# Replacements in a minibinder modelled against ClpS

The target is the bacterial ATP-dependent Clp protease adapter protein ClpS.

Target sequence: MAQKHEHDTSVITESAPKQKLKKPPLYKVLLHNDNYTTREFVVAVLKEVFHKSETDAVQIMLHVHYNGVGVAGVYTYDVAETKIQTVEAAAQENDMPLRLSMEPEEG

Starting binder sequence: ERERRRALRKARRKYRAALRRLRRFRRTAGGLDPDAATTIRDSIRIQLFFYRSIIEALLNGEPPGEKF

Predicted structure:
């Protein structure tokens, strides 16, 4: 029920004093192209760490191939940092120079 | 041919090692911090998917590992 029932005392409530809502800043996680990491490895990363469907993972991989960089996902700072560390450690274990970075999301 | 058979043996070894790692992880994960557990699980799943893809390419007579 809205306050529409009573018009004389029903204030369309101006909520409590305006407080600036704090949203945690979000960060884009970026994948960078290189000439040594395999396509299968990039797709595996996108599916398993960034939870992309296979179709989306292939499209992101191709976007990175053609443009040099692409977005793997958007997360809070600590989650983005952990995902980068997980992927770069996995890449190093498999002798791949894959690099990720993060930057604030616009907006 | 000889190189392909060697590559296939290596990929199968790596895949089976990742499977053993997954089984060990499942037995012990309850004692881990949740974020650490997720990181380890993701690393194992990457290896499984990756080496399965390599094995499939080699079995189909295709060159695996086109560069990105």

None of these binders has been made or assayed, and all structures and binding effects are predictions.

Step 1. Asparagine is put in place of binder Asp42, which rests against target Val49, and glutamate in place of Lys67, which lies along target Asn35 and Tyr36. Together they tend to worsen predicted binding. Glu67 keeps the lysine's contacts, while Asn42 leaves Val49 and only grazes target Glu48 and Thr86. Either that lost contact or the charge changes could be responsible. The starting sequence remains the working design.

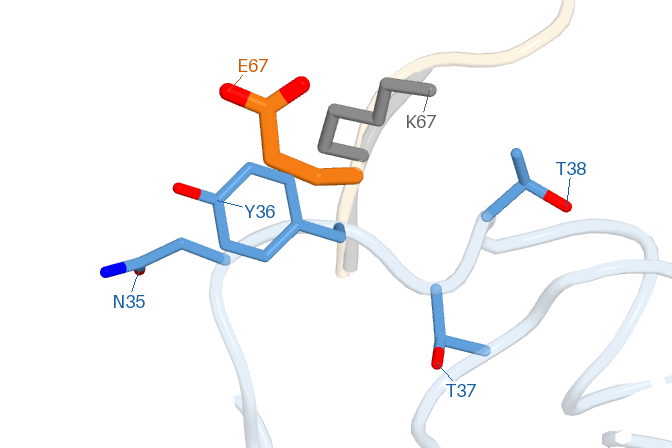
Glutamate in place of Lys67 near target Asn35, Tyr36, Thr37 and Thr38, with the old side chain gray, the new one orange and target residues blue. The close-ups each come from a single predicted structure, whose polar contacts are dashed; the text goes by what most predictions agree on, which may be fewer bonds.

Step 2. Arginine goes in place of Gln47, a residue of the binder's second helix that just reaches target Glu93 and Asn94. Compared with the working design, this produces looser predicted binding and is dropped. Arg47 forms a salt bridge with Glu93, but an exposed ion pair may repay little of the cost of ordering a long side chain and displacing water.

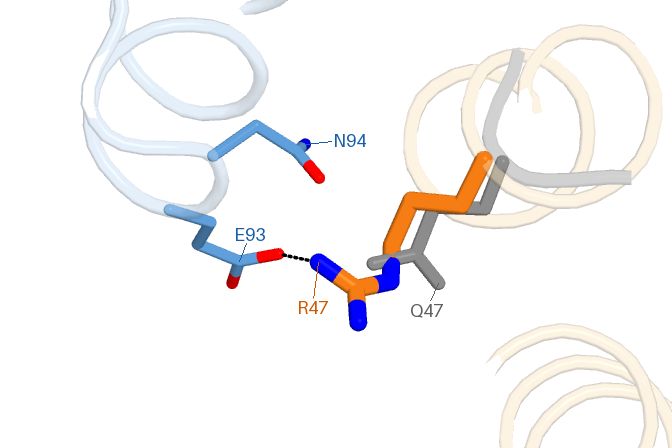
Arginine in place of Gln47, with target Glu93 and Asn94.

Step 3. Valine is put in place of binder Ile54, which brushes target Glu40 from the second helix. With it, the binder is predicted to grip the target worse, so isoleucine stays. Val54 has no lasting contact with the target. So marginal a contact hardly explains the result, although valine's weaker preference for helices might contribute.

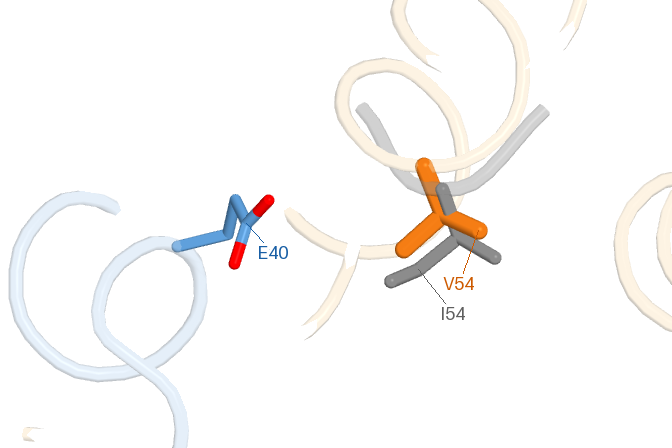
Valine in place of Ile54, with target Glu40.

Step 4. In the binder's C-terminal tail, proline goes in place of Glu66 and leucine in place of Phe68. Glu66 makes a backbone hydrogen bond with target Arg39, and Phe68 fills a pocket lined by target Asn33, Thr37, Arg39, Val42, Met61, Val64 and Leu98. Were the binder to take on both, the predicted result would be a loss of binding, and neither is kept. The backbone bonds survive, but Leu68 no longer presses against Thr37, Arg39 or Leu98. Poorer filling is a plausible cause, though the proline may share the blame.

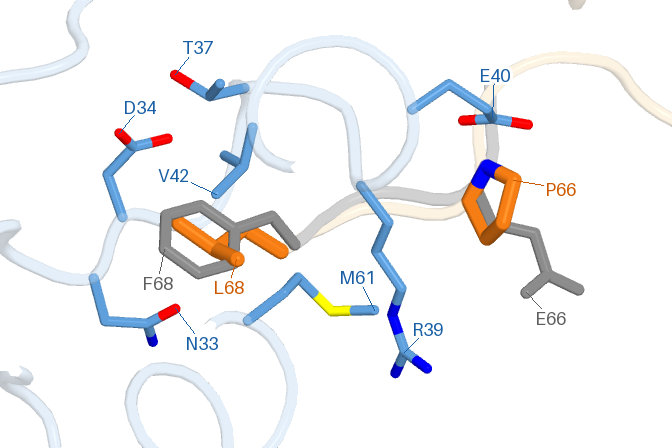
Leucine in place of Phe68 and proline in place of Glu66, with target Asn33, Asp34, Thr37, Arg39, Glu40, Val42 and Met61.

Step 5. Consider glycine in place of binder Lys67, which touches target Asn35 and Tyr36 and hydrogen-bonds through its backbone to target Arg39. This tends to leave predicted binding alone, and the working design is unchanged. Gly67 gives up Asn35 and Tyr36 but keeps the bond, suggesting that the main chain matters more here than the lysine side chain.

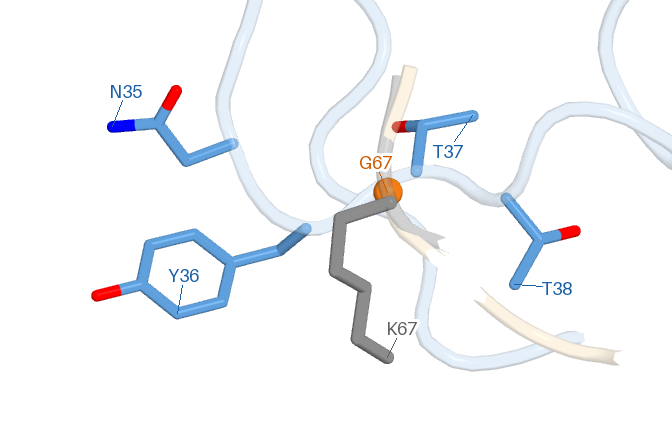
Glycine in place of Lys67, with target Asn35, Tyr36, Thr37 and Thr38.

Step 6. Leucine in place of binder Tyr51, which skims target Asn94, produces predicted binding equivalent to that of the working design. Tyrosine is retained. Leu51 makes no steady contact, as fits a peripheral position. Binder Phe68 also loses touch with target Arg39, as it does in steps 2 and 3, so that shift alone is unlikely to explain those losses.

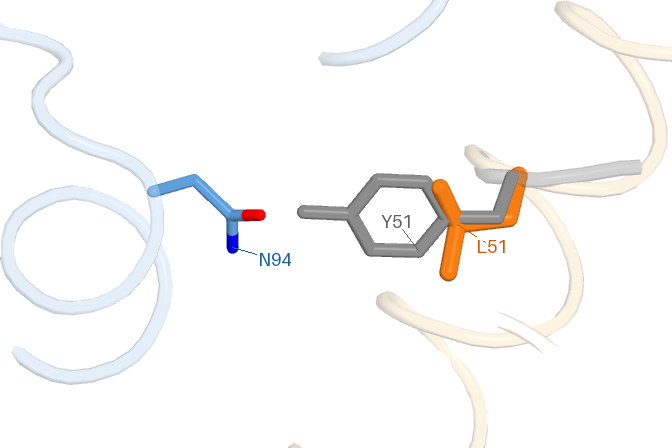
Leucine in place of Tyr51, with target Asn94.

Step 7. Glutamate goes in place of binder Asp42, beside target Val49, and isoleucine in place of Phe68, in the pocket. With the pair, the binder is predicted to grip the target better, and this becomes the working design. Glu42 keeps the Val49 contact, and binder Ile46 now meets target Glu48. Ile68 gives up Arg39 and Leu98 but settles against target His65 and, unlike leucine, stays against Thr37. Its branched shape may suit the pocket, or glutamate may favor the helix more than aspartate does; the step does not separate them.

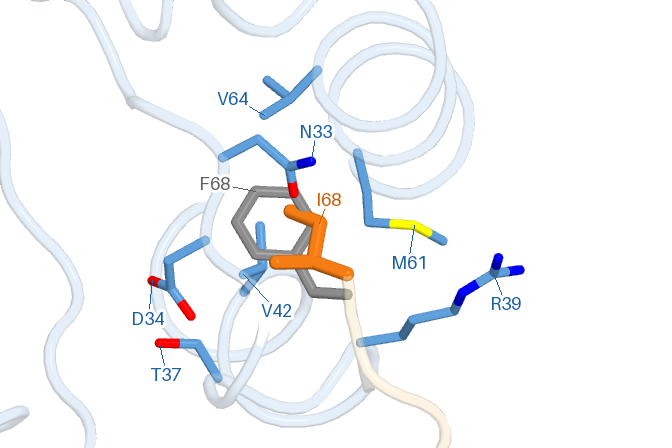
Isoleucine in place of Phe68, with target Asn33, Asp34, Thr37, Arg39, Val42, Met61 and Val64.

Step 8. Glycine is put in place of binder Arg45, which leans on target Glu48 and forms a salt bridge with it. Were the binder to take this on, the predicted result would be an improvement in binding, so it is carried forward. Gly45 scarcely reaches Glu48, binder Ile46 leaves that residue, and binder Arg21 loses a salt bridge with target Glu93. However, binder Glu42 gains a salt bridge with target Lys83, and Tyr51 a hydrogen bond to target Asn94. Removing the long side chain may let the helix seat differently, outweighing glycine's usual cost to a helix.

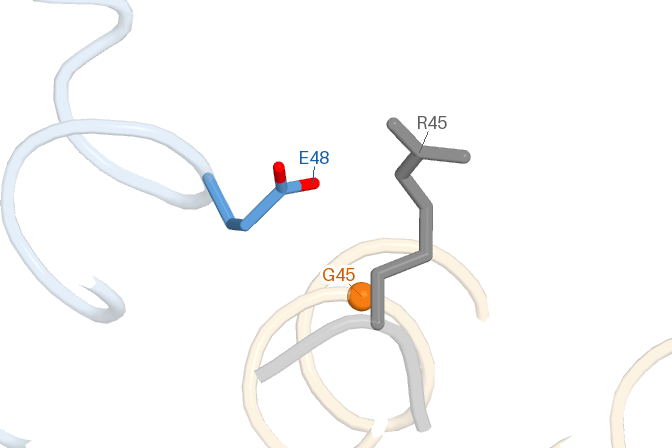
Glycine in place of Arg45, with target Glu48.

Step 9. Consider isoleucine in place of binder Ser43, which grazes target Thr86 and Glu93, together with valine in place of Ile46, which sits against target Phe41, Val45 and Val49. The pair tends to improve predicted binding and joins the working design. Both new residues reach target Ala90, and Val46 trades Val49 for Ala44. Binder Thr39 and Glu42 gain hydrogen bonds to target Thr86 and His51, respectively, and the Arg21 salt bridge returns. Adding nonpolar bulk at one position while trimming the other probably fits the target's helices more closely.

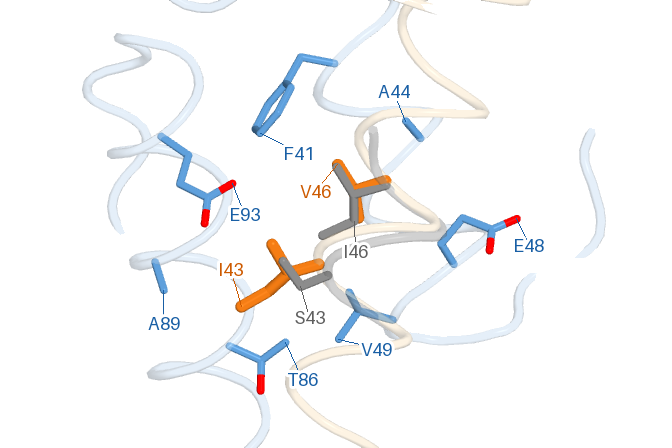
Valine in place of Ile46 and isoleucine in place of Ser43, with target Phe41, Ala44, Glu48, Val49, Thr86, Ala89 and Glu93.

Step 10. Leucine goes in place of binder Ser53, which touches target Glu40, and proline in place of the pocket residue Ile68. Compared with the working design, they produce looser predicted binding and are discarded. Leu53 adds a contact with target Val43, but Pro68 holds on only to target His65. Proline lacks an amide hydrogen, and the backbone bond to target Thr37 disappears. The vacated pocket and missing bond are the likeliest causes.

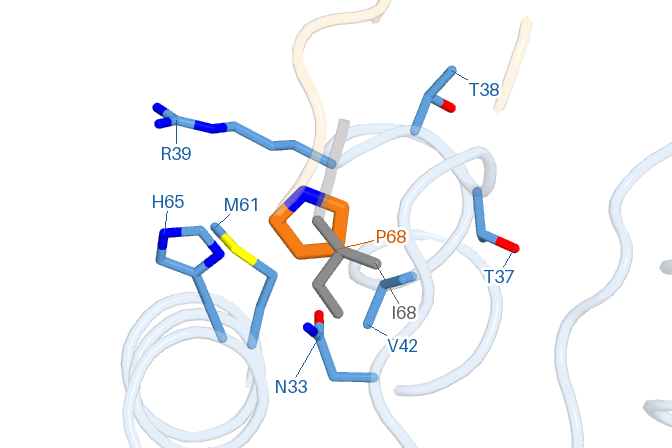
Proline in place of Ile68, with target Asn33, Thr37, Thr38, Arg39, Val42, Met61 and His65.

Step 11. Methionine goes in place of binder Val46, which nestles among target Phe41, Ala44, Val45 and Ala90, and phenylalanine in place of Ile68 in the pocket. With these, the binder is predicted to grip the target far worse, and both are dropped. Phe68 recovers its original contacts. Met46 leaves Ala90 for target Glu48 and Val49, and binder Thr39 loses its hydrogen bond to target Thr86. Methionine may be too long for the helix to seat closely, although the return of phenylalanine could also contribute.

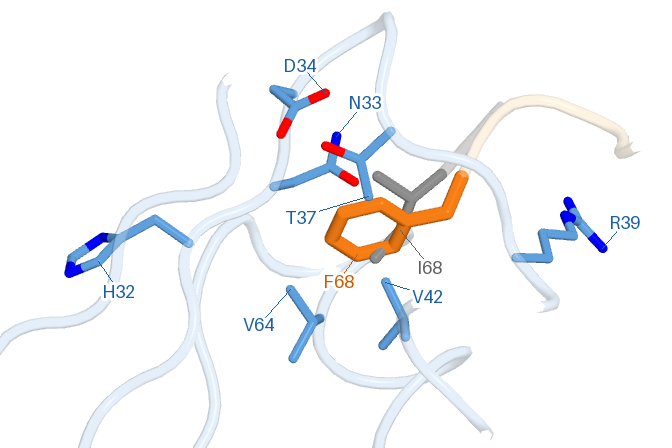
Phenylalanine in place of Ile68, with target His32, Asn33, Asp34, Thr37, Arg39, Val42 and Val64.

Step 12. Glutamine is put in place of binder Arg41, which has only a glancing contact with target Glu48. Were the binder to take this on, the predicted result would be essentially no change in binding, and arginine stays. Gln41 makes no steady contact, so the positive charge here appears to add little.

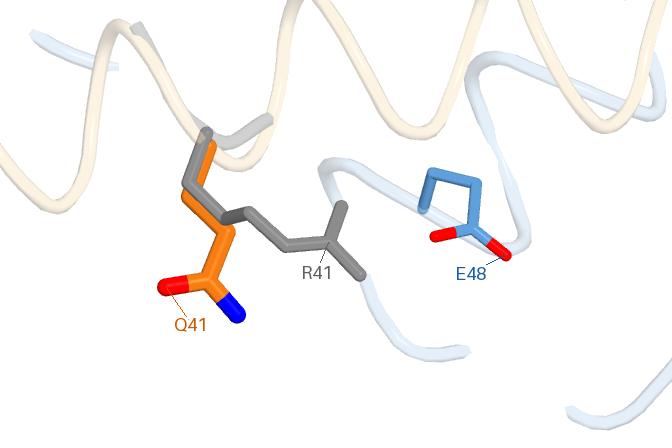
Glutamine in place of Arg41, with target Glu48.

Step 13. Consider leucine in place of binder Ile43, against target Ala90, with phenylalanine in place of Gly65, whose backbone hydrogen-bonds to target Glu40. The pair tends to worsen predicted binding and is set aside. Leu43 touches both Ala90 and target Thr86, but Phe65 loses the backbone bond and only brushes target Thr38 and Glu40. Binder Thr39 loses its bond to Thr86, and Val46 its contact with Ala90, despite a new bond from Gln47 to target Glu93. The tail may need glycine's flexibility, or leucine may unsettle the helix's fit.

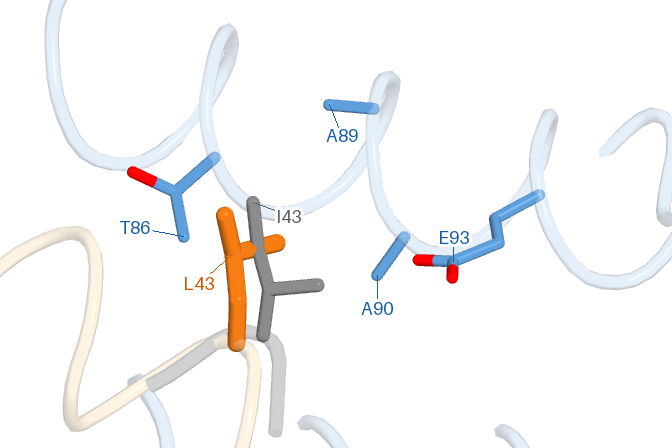
Leucine in place of Ile43, with target Thr86, Ala89, Ala90 and Glu93.

Step 14. Glycine goes in place of binder Phe50, which lies against target Glu40, Phe41 and Met96. Compared with the working design, this produces looser predicted binding, so phenylalanine stays. Gly50 only grazes Glu40 and target Ala44. The ring probably contributes by burying a largely nonpolar patch, and glycine may also weaken the helix.

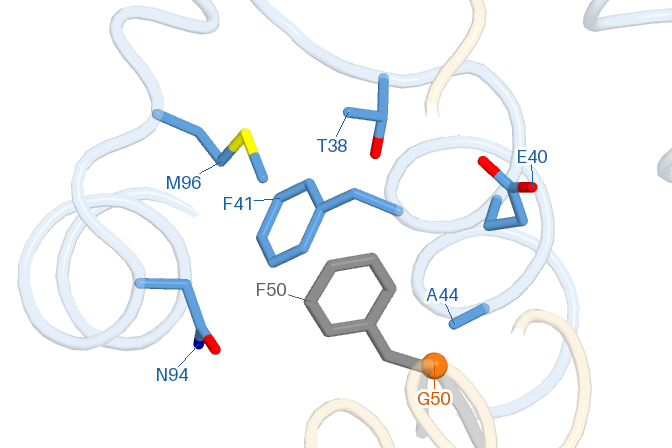
Glycine in place of Phe50, with target Thr38, Glu40, Phe41, Ala44, Asn94 and Met96.

Step 15. Histidine is put in place of binder Phe49, which covers target Val43, Ala44 and Lys47. With it, the binder is predicted to grip the target about the same, and the working design stands. His49 keeps Ala44 and Lys47 and exchanges Val43 for target Glu48. The charged residues bordering this site may explain why a more polar ring is tolerated.

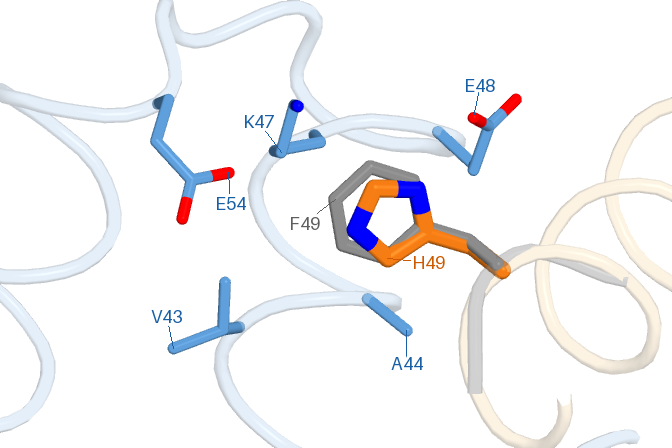
Histidine in place of Phe49, with target Val43, Ala44, Lys47, Glu48 and Glu54.

Step 16. Asparagine goes in place of binder Pro64, which brushes target Glu40, and tryptophan in place of Glu66, which in this design also forms a salt bridge with target Arg39. Were the binder to take on both, the predicted result would be a loss of binding, and neither is adopted. Trp66 keeps its backbone bond but cannot form the salt bridge. Binder Lys67 loses its own bond to Arg39, and Ile68 slips from target Thr37 and Val64. Losing the charge or proline's rigidity may loosen the whole tail.

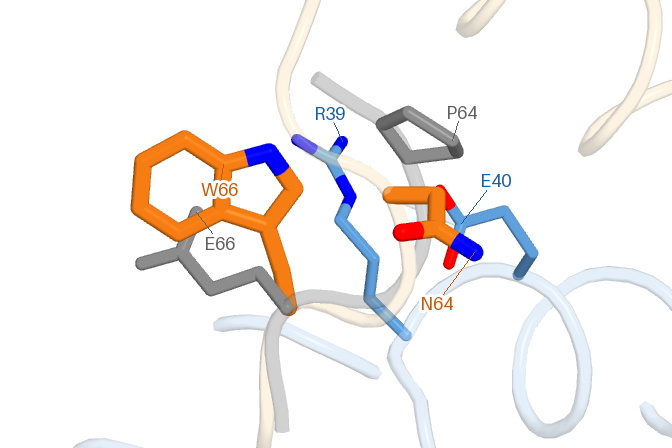
Tryptophan in place of Glu66 and asparagine in place of Pro64, with target Arg39 and Glu40.

Step 17. Consider valine in place of binder Ser53, which touches target Glu40, with lysine in place of Pro64, which just reaches the same residue. The pair tends to worsen predicted binding and is not kept. Both contacts persist, and binder Ile68 gains one with target Asp34, so the contacts do not explain the result. A less constrained tail, or a nonpolar group beside Glu40, might be responsible.

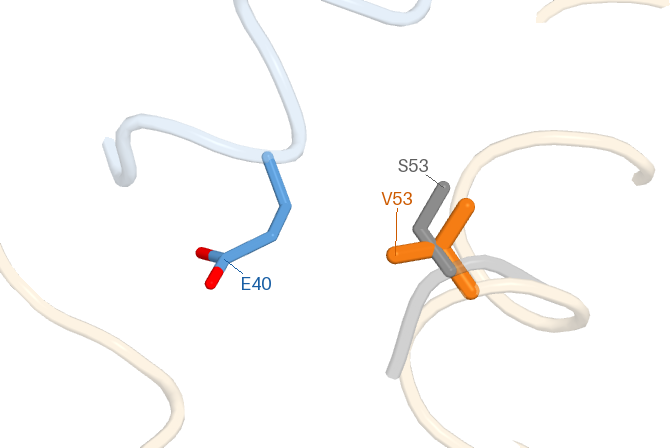
Valine in place of Ser53, with target Glu40.

The best design is that of step 9, which carries Glu42, Ile43, Gly45, Val46 and Ile68. It is predicted to bind far better than the starting design, and its interface is modelled with confidence.

Final binder sequence: ERERRRALRKARRKYRAALRRLRRFRRTAGGLDPDAATTIREIIGVQLFFYRSIIEALLNGEPPGEKI

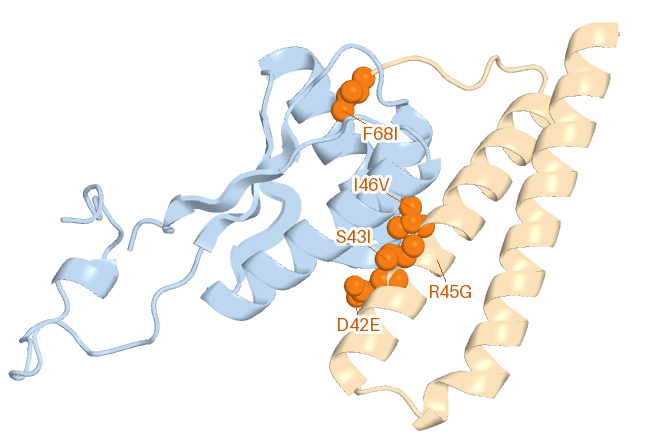
The final complex, with the target pale blue, the binder pale orange and side chains that differ from the start shown as orange spheres.

The predictions favor a binder that holds ClpS with both a helix and a tail. On the helix, they favor compact nonpolar residues at binder positions 43 and 46, facing target Ala90, Phe41, Ala44 and Val45, and a large nonpolar ring at 50, against target Phe41 and Met96. Position 49 accepts phenylalanine or histidine, and glycine is preferred to arginine at 45. Polar support comes from binder Thr39, Glu42 and Arg21, paired with target Thr86, with His51 and Lys83, and with Glu93, respectively.

In the tail, the predictions favor intact backbone hydrogen bonds to target Thr37, Arg39, Glu40 and His65, with isoleucine at binder position 68 in the pocket beside target Val42, Met61 and Val64. Binder Pro64, Gly65 and Glu66 are best retained, while the lysine side chain at 67 appears dispensable.

The predictions argue against arginine at binder position 47, valine at 54 and glycine at 50. They also disfavor methionine at 46, proline at 68 and larger nonpolar residues at 53, though these, like several of the favored residues, appear only in paired replacements. Overall, close fit seems to count for more on this target than exposed salt bridges.